Engineer: The target is the SH2 domain of human SH2 domain-containing protein 4A.

Target sequence: WFHGILTLKKANELLLSTGMPGSFLIRVSERIKGYALSYLSEDGCKHFLIDASADAYSFLGVDQLQHATLADLVEYHKEEPITSLGKELLLYPC

Starting minibinder sequence: SNSDEEAEEERIAFEMPALGDKVAKLMKKKGKSVKKVKKLLKAKTLAEKKAAYEELKEMYEALQ

Predicted starting complex, target first:
């Protein structure tokens, strides 16, 4: 699920090609110089900025829960939605 | 340019989920329906996403 440097457009193309809501990947955005989680929902692609500034990982501006590694963040969100309205579960590594 | 448009699209893509969640939480706290927030978060084209983002900003400011 880790893709290194990948553009928004390529992330959208890869996720849409799976056709499976719950598909996800983690990428590096050169524009923000940081990690992003990209996700396919039933309503299209979503993208979340990952804050790595405290020697831990969290979703910037969404929640305050910190994880020691990106893998821990992924594991936690297999069963816990990312947003209060969403049903974002990281089901299918892309 | 295409480069400027991609930068704007990415900025909105990262800001929309956070803003939508903030507005939804405030609407729920005031006992208001989140139906409009859910609809705005379903915007698909860049033009629709830009309009939805601005409307979410207006809703957020009105709830302050």
């Amino acid at each position: 699920w880790f893709h290194g440097i990948l553009t928004l457009k390529k992330a959208n193309e890869l996720l849409l090609s799976t056709g499976m809501p719950g598909s996800f990947l983690i990428r590096v955005s050169e524009r923000i110089k940081g990690y992003a989680l990209s996700y396919l929902s039933e309503d299209g692609c979503k993208h979340f900025l990952i804050d790595a500034s405290a020697d831990a990982y969290s979703f910037l501006g969404v929640d305050q829960l910190q994880h020691a590694t990106l893998a821990d963040l992924v594991e936690y969100h297999k069963e816990e939605p990312i947003t209060s309205l969403g049903k974002e579960l990281l089901l299918y590594p892309c | 340019s295409n480069s400027d448009e991609e930068a704007e699209e990415e900025r909105i893509a990262f800001e929309m989920p956070a803003l939508g969640d903030k507005v939804a939480k405030l609407m729920k706290k005031k006992g208001k329906s989140v139906k409009k927030v859910k609809k705005l978060l379903k915007a698909k084209t860049l033009a629709e996403k830009k309009a939805a983002y601005e409307e979410l900003k207006e809703m957020y400011e009105a709830l302050q």

Analyst: All structures and binding outcomes here are computer predictions, not measurements.

Engineer: Tell me plainly whether mutating the binder from E to W at position 10 helps or harms predicted binding.

Analyst: It harms it badly. E10, in the binder's first helix, forms a salt bridge with target R27, hydrogen-bonds to S29 and rests against L8. With tryptophan there, no reliable bound arrangement emerges. The likely reason is that this polar site needs a carboxylate, which a bulky, uncharged ring cannot replace. E10 stays.

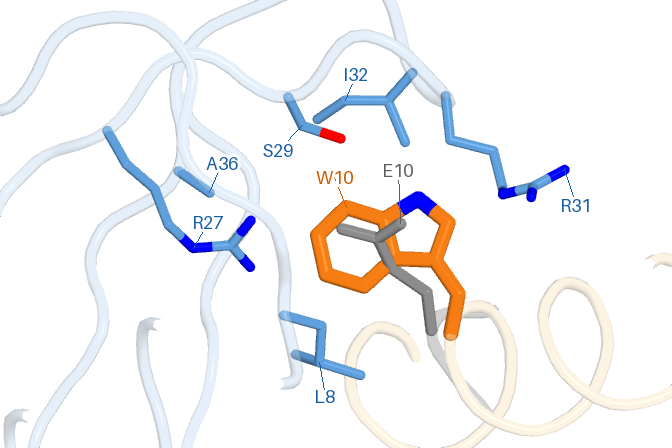
E to W at position 10 near target L8, R27 and S29, with the old side chain gray, the new one orange and target residues blue. The close-ups each come from a single predicted structure, whose polar contacts are dashed; the text follows the consensus of the predictions, so the two can differ.

Engineer: Is D to N at position 4 bad news for binding?

Analyst: No, the prediction is neither good nor bad. Neither side chain makes a lasting target contact from this spot early in the first helix, so the charge seems dispensable in this design. D4 is retained.

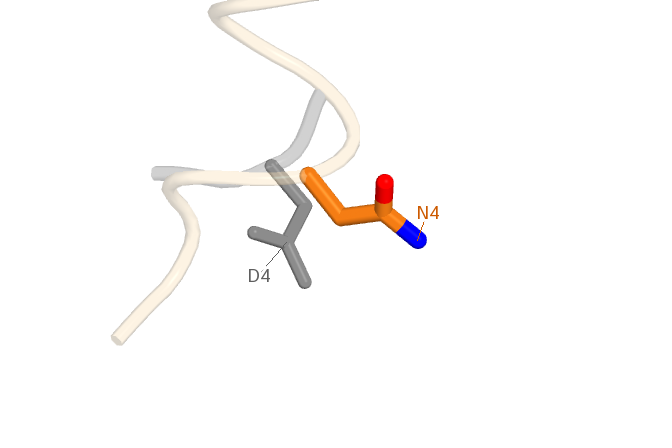
D to N at position 4, with no target residue near enough to draw.

Engineer: Does E to K at position 58 improve binding, or is it a liability?

Analyst: Neither; it is predicted to be neutral. Position 58 lies in the third helix and does not engage the target before or after, which probably explains why even a charge reversal is tolerated. The starting design stands.

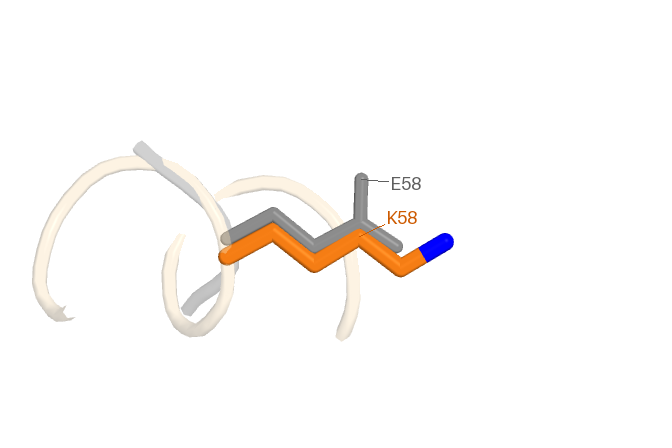
E to K at position 58, with no target residue in drawing range.

Engineer: Does F to K at position 14 help or harm?

Analyst: It harms predicted binding severely. F14 extends from the first helix to nestle among target I32, A36, H47, F48 and L49, and with lysine the binder cannot be placed with confidence. Presumably this largely nonpolar patch suits a flat aromatic ring and offers little compensation for burying a charge. F14 stays.

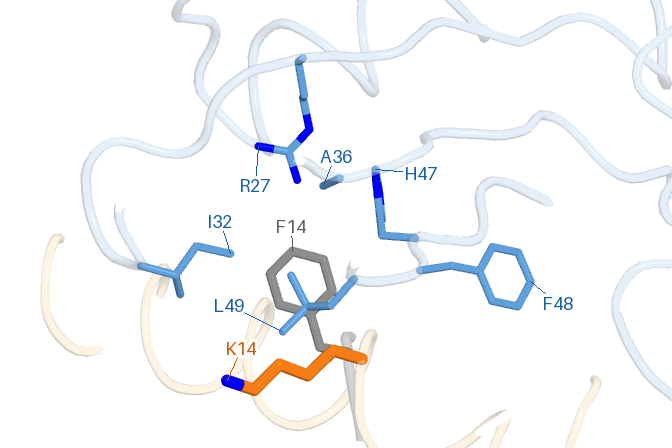
F to K at position 14 among target I32, A36, H47, F48 and L49.

Engineer: Is V to W at position 34 bad news?

Analyst: Yes, predicted binding is weaker. Both side chains reach target L85 from a binder loop. With tryptophan, binder D21 gains a hydrogen bond to the L85 backbone, but binder V37 loses its contact with L85. The larger ring may disturb how neighboring side chains fit around that leucine. The mutation is dropped.

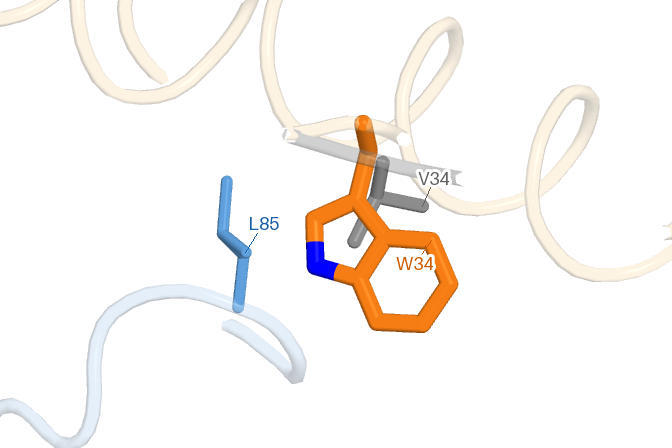
V to W at position 34 beside target L85.

Engineer: This round combines A to M at position 18, A to K at position 24 and V to A at position 37. Is that an improvement or a liability?

Analyst: A liability, in the prediction. In the first helix, M18 keeps alanine's contact with target G61 and adds V62, but K24 only grazes target L85, where A24 sits snugly. In the second helix, shortening V37 removes its contact with L85.

Binder V34 and K38 also let go of that leucine, although K28 now meets it, D21 bonds to its backbone and A13 reaches target L8. A looser fit around L85 may outweigh those gains, but no single mutation can be blamed, and none is kept.

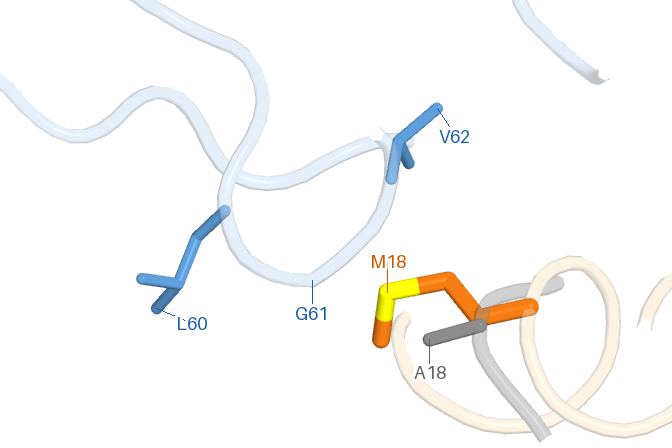
A to M at position 18 near target L60, G61 and V62.

Engineer: Tell me plainly whether D to E at position 21 helps or harms.

Analyst: It helps predicted binding greatly. D21, in the first helix, touches target T83 and hydrogen-bonds to the side chain and backbone of S84. E21 preserves all that and adds close contact with target V62 and S84. Elsewhere, binder E6 gains a hydrogen bond to the backbone of target K9, and binder K44 meets target D43.

Glutamate carries the same charge with an extra methylene, and that reach probably lets it settle more fully against these target loops. This becomes the best design so far, and E21 is carried forward.

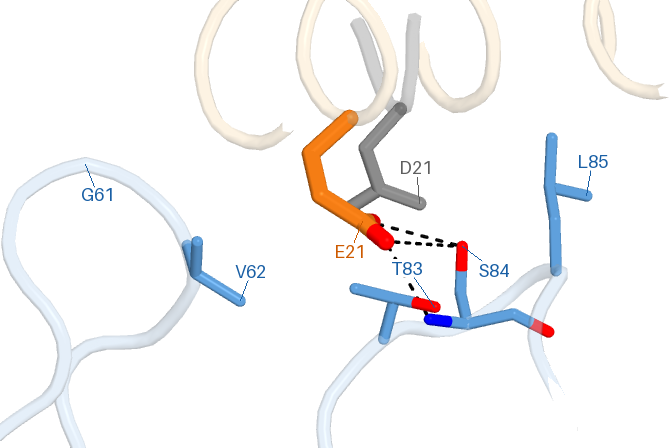
D to E at position 21 beside target V62, T83 and S84.

Engineer: On that design, is it bad news to combine A to G at position 13, P to D at position 17 and K to T at position 42?

Analyst: Yes, very bad news for predicted binding. G13 loses alanine's contact with target H47, D17 merely brushes H47 where proline rests on target F48, and T42, in the second helix, loses lysine's contact with target D43. Binder V37 and K44 also disengage.

New contacts from binder E10 and R11 to target I32, and from binder K28 to the target S84 backbone, do not compensate. Glycine may loosen the helix and aspartate may be poorly accommodated, but this round cannot separate the effects. All three are discarded.

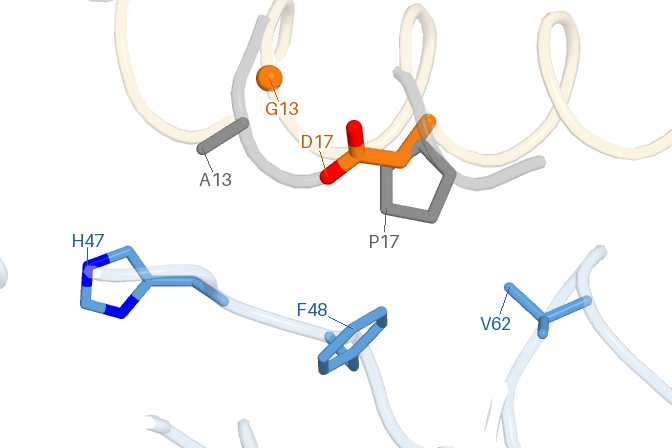
P to D at position 17 and A to G at position 13 near target H47, F48 and V62.

Engineer: Do E to P at position 10, E to S at position 21 and K to R at position 44 improve binding, or are they a liability?

Analyst: They are a major predicted liability. No dependable complex emerges, so the new contacts are unknown. Proline removes the charge that pairs with target R27 and may distort the helix, while serine is probably too short to match glutamate's reach across target V62, T83 and S84. The swap at loop position 44, which touches target D43 beforehand, is chemically milder, but its share is unknown. None is kept.

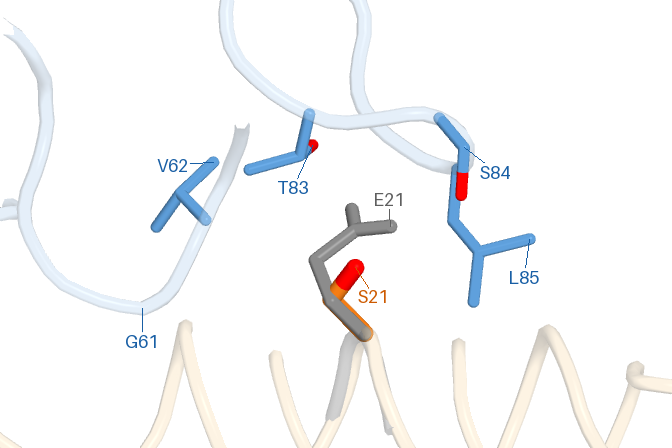
E to S at position 21, with the variant laid onto the earlier design's pose near target V62, T83 and S84.

Engineer: Does P to N at position 17 help or harm?

Analyst: Neither, really; predicted binding is about the same. From the middle of the first helix, N17 keeps proline's contact with target F48 and adds a hydrogen bond to the H47 backbone. Binder K28 also bonds to the target S84 backbone, but binder A13 leaves H47 and binder K44 leaves target D43. Gains and losses may cancel. The best design so far is unchanged.

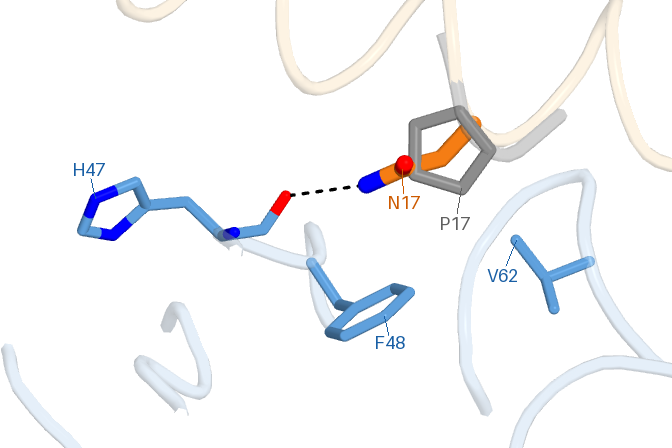
P to N at position 17 near target H47, F48 and V62.

Engineer: Is A to I at position 13 bad news?

Analyst: Yes, modelled binding is worse. Both residues lie against target H47 from the first helix, but the surroundings shift. Binder E6 loses its bond to the target K9 backbone, and binder A7 and E9 part from target R31 and L8, respectively. Meanwhile binder E10 meets R31 and binder L41 meets target L85. The added bulk may nudge the helix out of place in this design, so the mutation is not adopted.

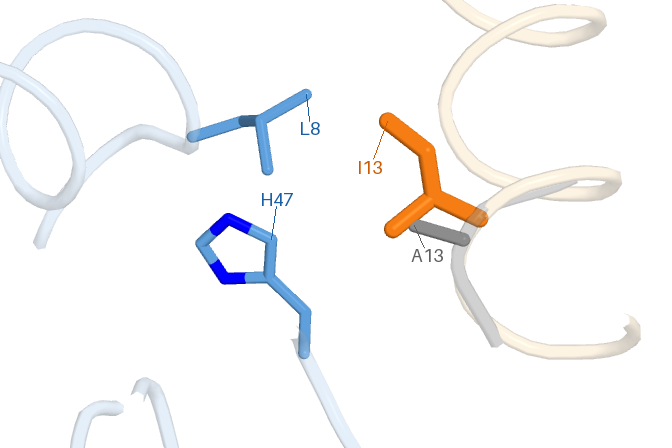
A to I at position 13 beside target L8 and H47.

Engineer: Does P to D at position 17 improve binding on its own, or is it a liability?

Analyst: It is predicted to be a serious liability. D17 still lies against target F48, and the only contact lost is between binder K44 and target D43, so the contacts do not explain the size of the drop. Since the similarly sized asparagine is tolerated, the negative charge is the likely problem. It could also account for much of the loss in the earlier combination containing D17. This variant is set aside.

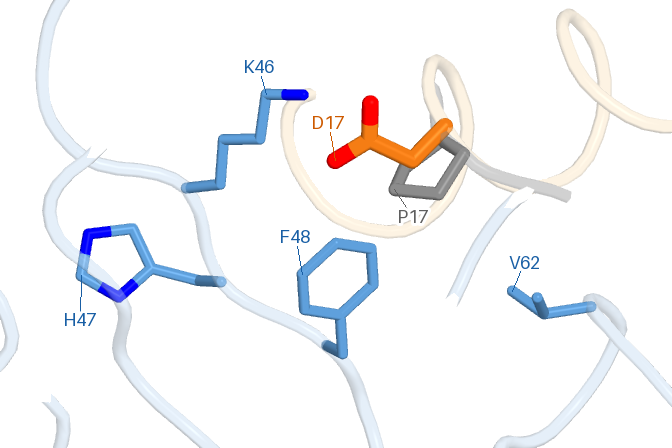
P to D at position 17 near target K46, H47, F48 and V62.

Engineer: Tell me whether E to L at position 9, F to W at position 14 and E to T at position 21 together help or harm.

Analyst: They harm predicted binding greatly, leaving no trustworthy bound structure. Beforehand, binder E9 touches target L8, F14 fills the patch around target F48, and E21 bonds to target S84. Tryptophan may be too large for the phenylalanine site, and threonine lacks glutamate's length and charge. Neither explanation is isolated, nor is the effect of leucine. All three are dropped.

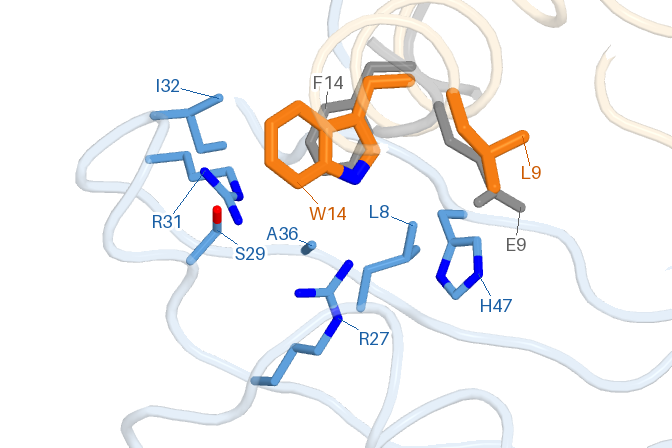
F to W at position 14 and E to L at position 9, with the variant laid onto the earlier design's pose near target L8, I32, A36 and H47.

Engineer: Is A to L at position 13 bad news?

Analyst: Yes, the computed result is far worse. Where alanine fits against target H47, leucine leaves the binder without a convincing placement. Together with the isoleucine result, this suggests that space is tight and side-chain shape matters. The best design so far stands.

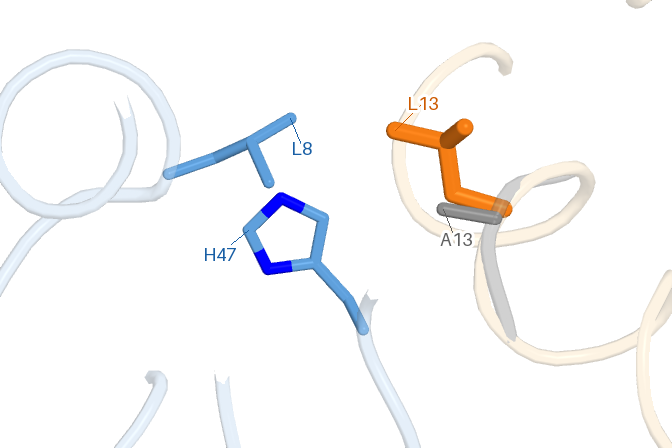
A to L at position 13 beside target L8 and H47.

Engineer: Do A to I at position 13, P to N at position 17 and K to Q at position 28 improve binding, or are they a liability?

Analyst: They improve predicted binding. I13 reaches target L8 as well as H47, and N17 hydrogen-bonds to the H47 backbone while staying against F48. Q28, late in the first helix, only skims target S84 and L85, as lysine does. Target R31 gains a hydrogen bond from binder S3 and a salt bridge from binder D4. Binder E10 also meets target I32, while binder K44 loses target D43.

Alone, I13 is unfavorable and N17 neutral. They sit about one helical turn apart, so replacing proline may let the helix accommodate isoleucine. That is an inference, and a contribution from Q28 cannot be excluded. All three join E21 in the best design so far.

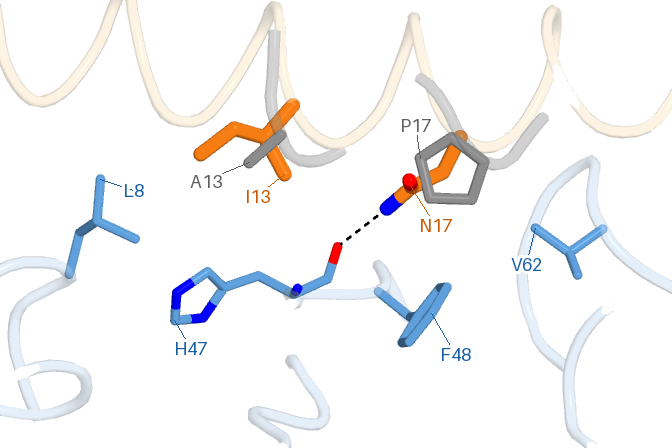
P to N at position 17 and A to I at position 13 near target L8, H47 and F48.

Engineer: Does L to K at position 40 help or harm that design?

Analyst: Neither, really, according to the prediction. This second-helix position has no consistent target contact with either side chain, and the new charge can probably remain in water. L40 is retained.

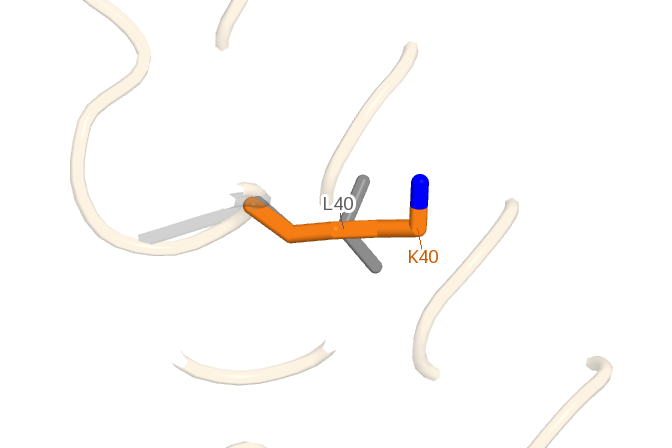
L to K at position 40, with no target residue close enough to show.

Engineer: Is it bad news to combine E to R at position 9, E to R at position 21 and V to S at position 37?

Analyst: Yes, predicted binding is far worse, and no reliable complex emerges. The original residues touch target L8, the loops carrying V62 and S84, and L85, respectively. Arginine at 21 cannot accept hydrogen bonds as glutamate does, arginine at 9 adds positive charge near a basic part of the target, and serine removes nonpolar surface. Any of these could contribute, and none is kept.

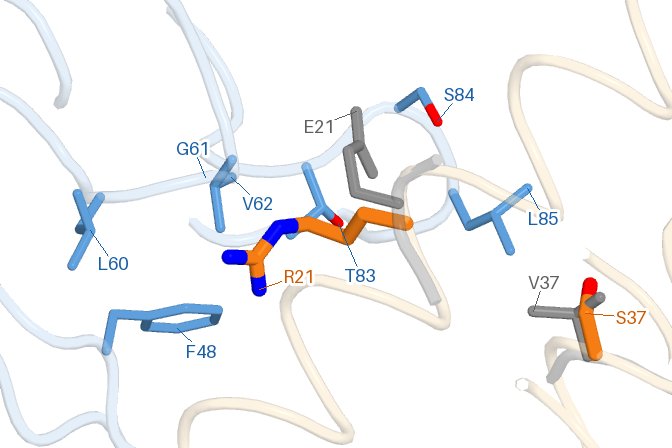
E to R at position 21 and V to S at position 37, with the variant laid onto the earlier design's pose near target V62, T83, S84 and L85.

Engineer: Which design is best overall?

Analyst: The one with A to I at position 13, P to N at position 17, D to E at position 21 and K to Q at position 28. It is predicted to bind far better than the start, with a confidently modelled interface.

Final sequence: SNSDEEAEEERIIFEMNALGEKVAKLMQKKGKSVKKVKKLLKAKTLAEKKAAYEELKEMYEALQ

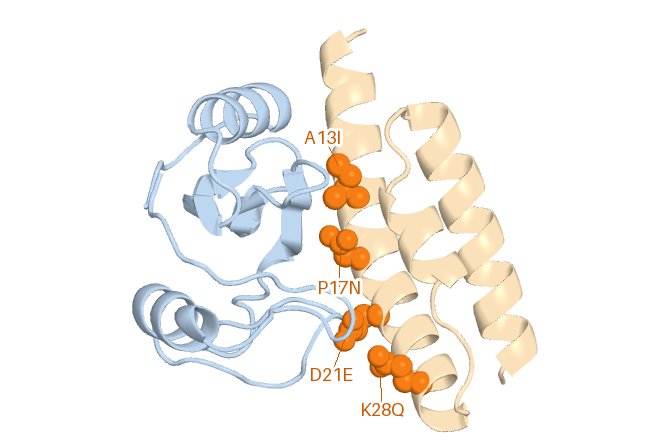
The whole final complex, with the target pale blue, the binder pale orange and side chains that differ from the start as orange spheres.

Engineer: What does this target want from a binder?

Analyst: The predictions favor a first helix that presents glutamate at 10 to target R27 and S29, phenylalanine at 14 to the patch around target I32 and F48, and glutamate rather than the shorter aspartate at 21 to target V62, T83 and S84. They also appear to favor modest nonpolar side chains at binder positions 24, 34 and 37 around target L85.

Position 17 accepts uncharged proline or asparagine. Position 13 does better with alanine than with isoleucine or leucine when changed alone, and isoleucine appears in an improved design only alongside N17 and Q28. The substitutions at 4, 40 and 58 make little difference where tried.

The predictions argue against tryptophan at 10 or 34, leucine at 13, lysine at 14 and aspartate at 17, and they disfavor every tried combination that gives up E21.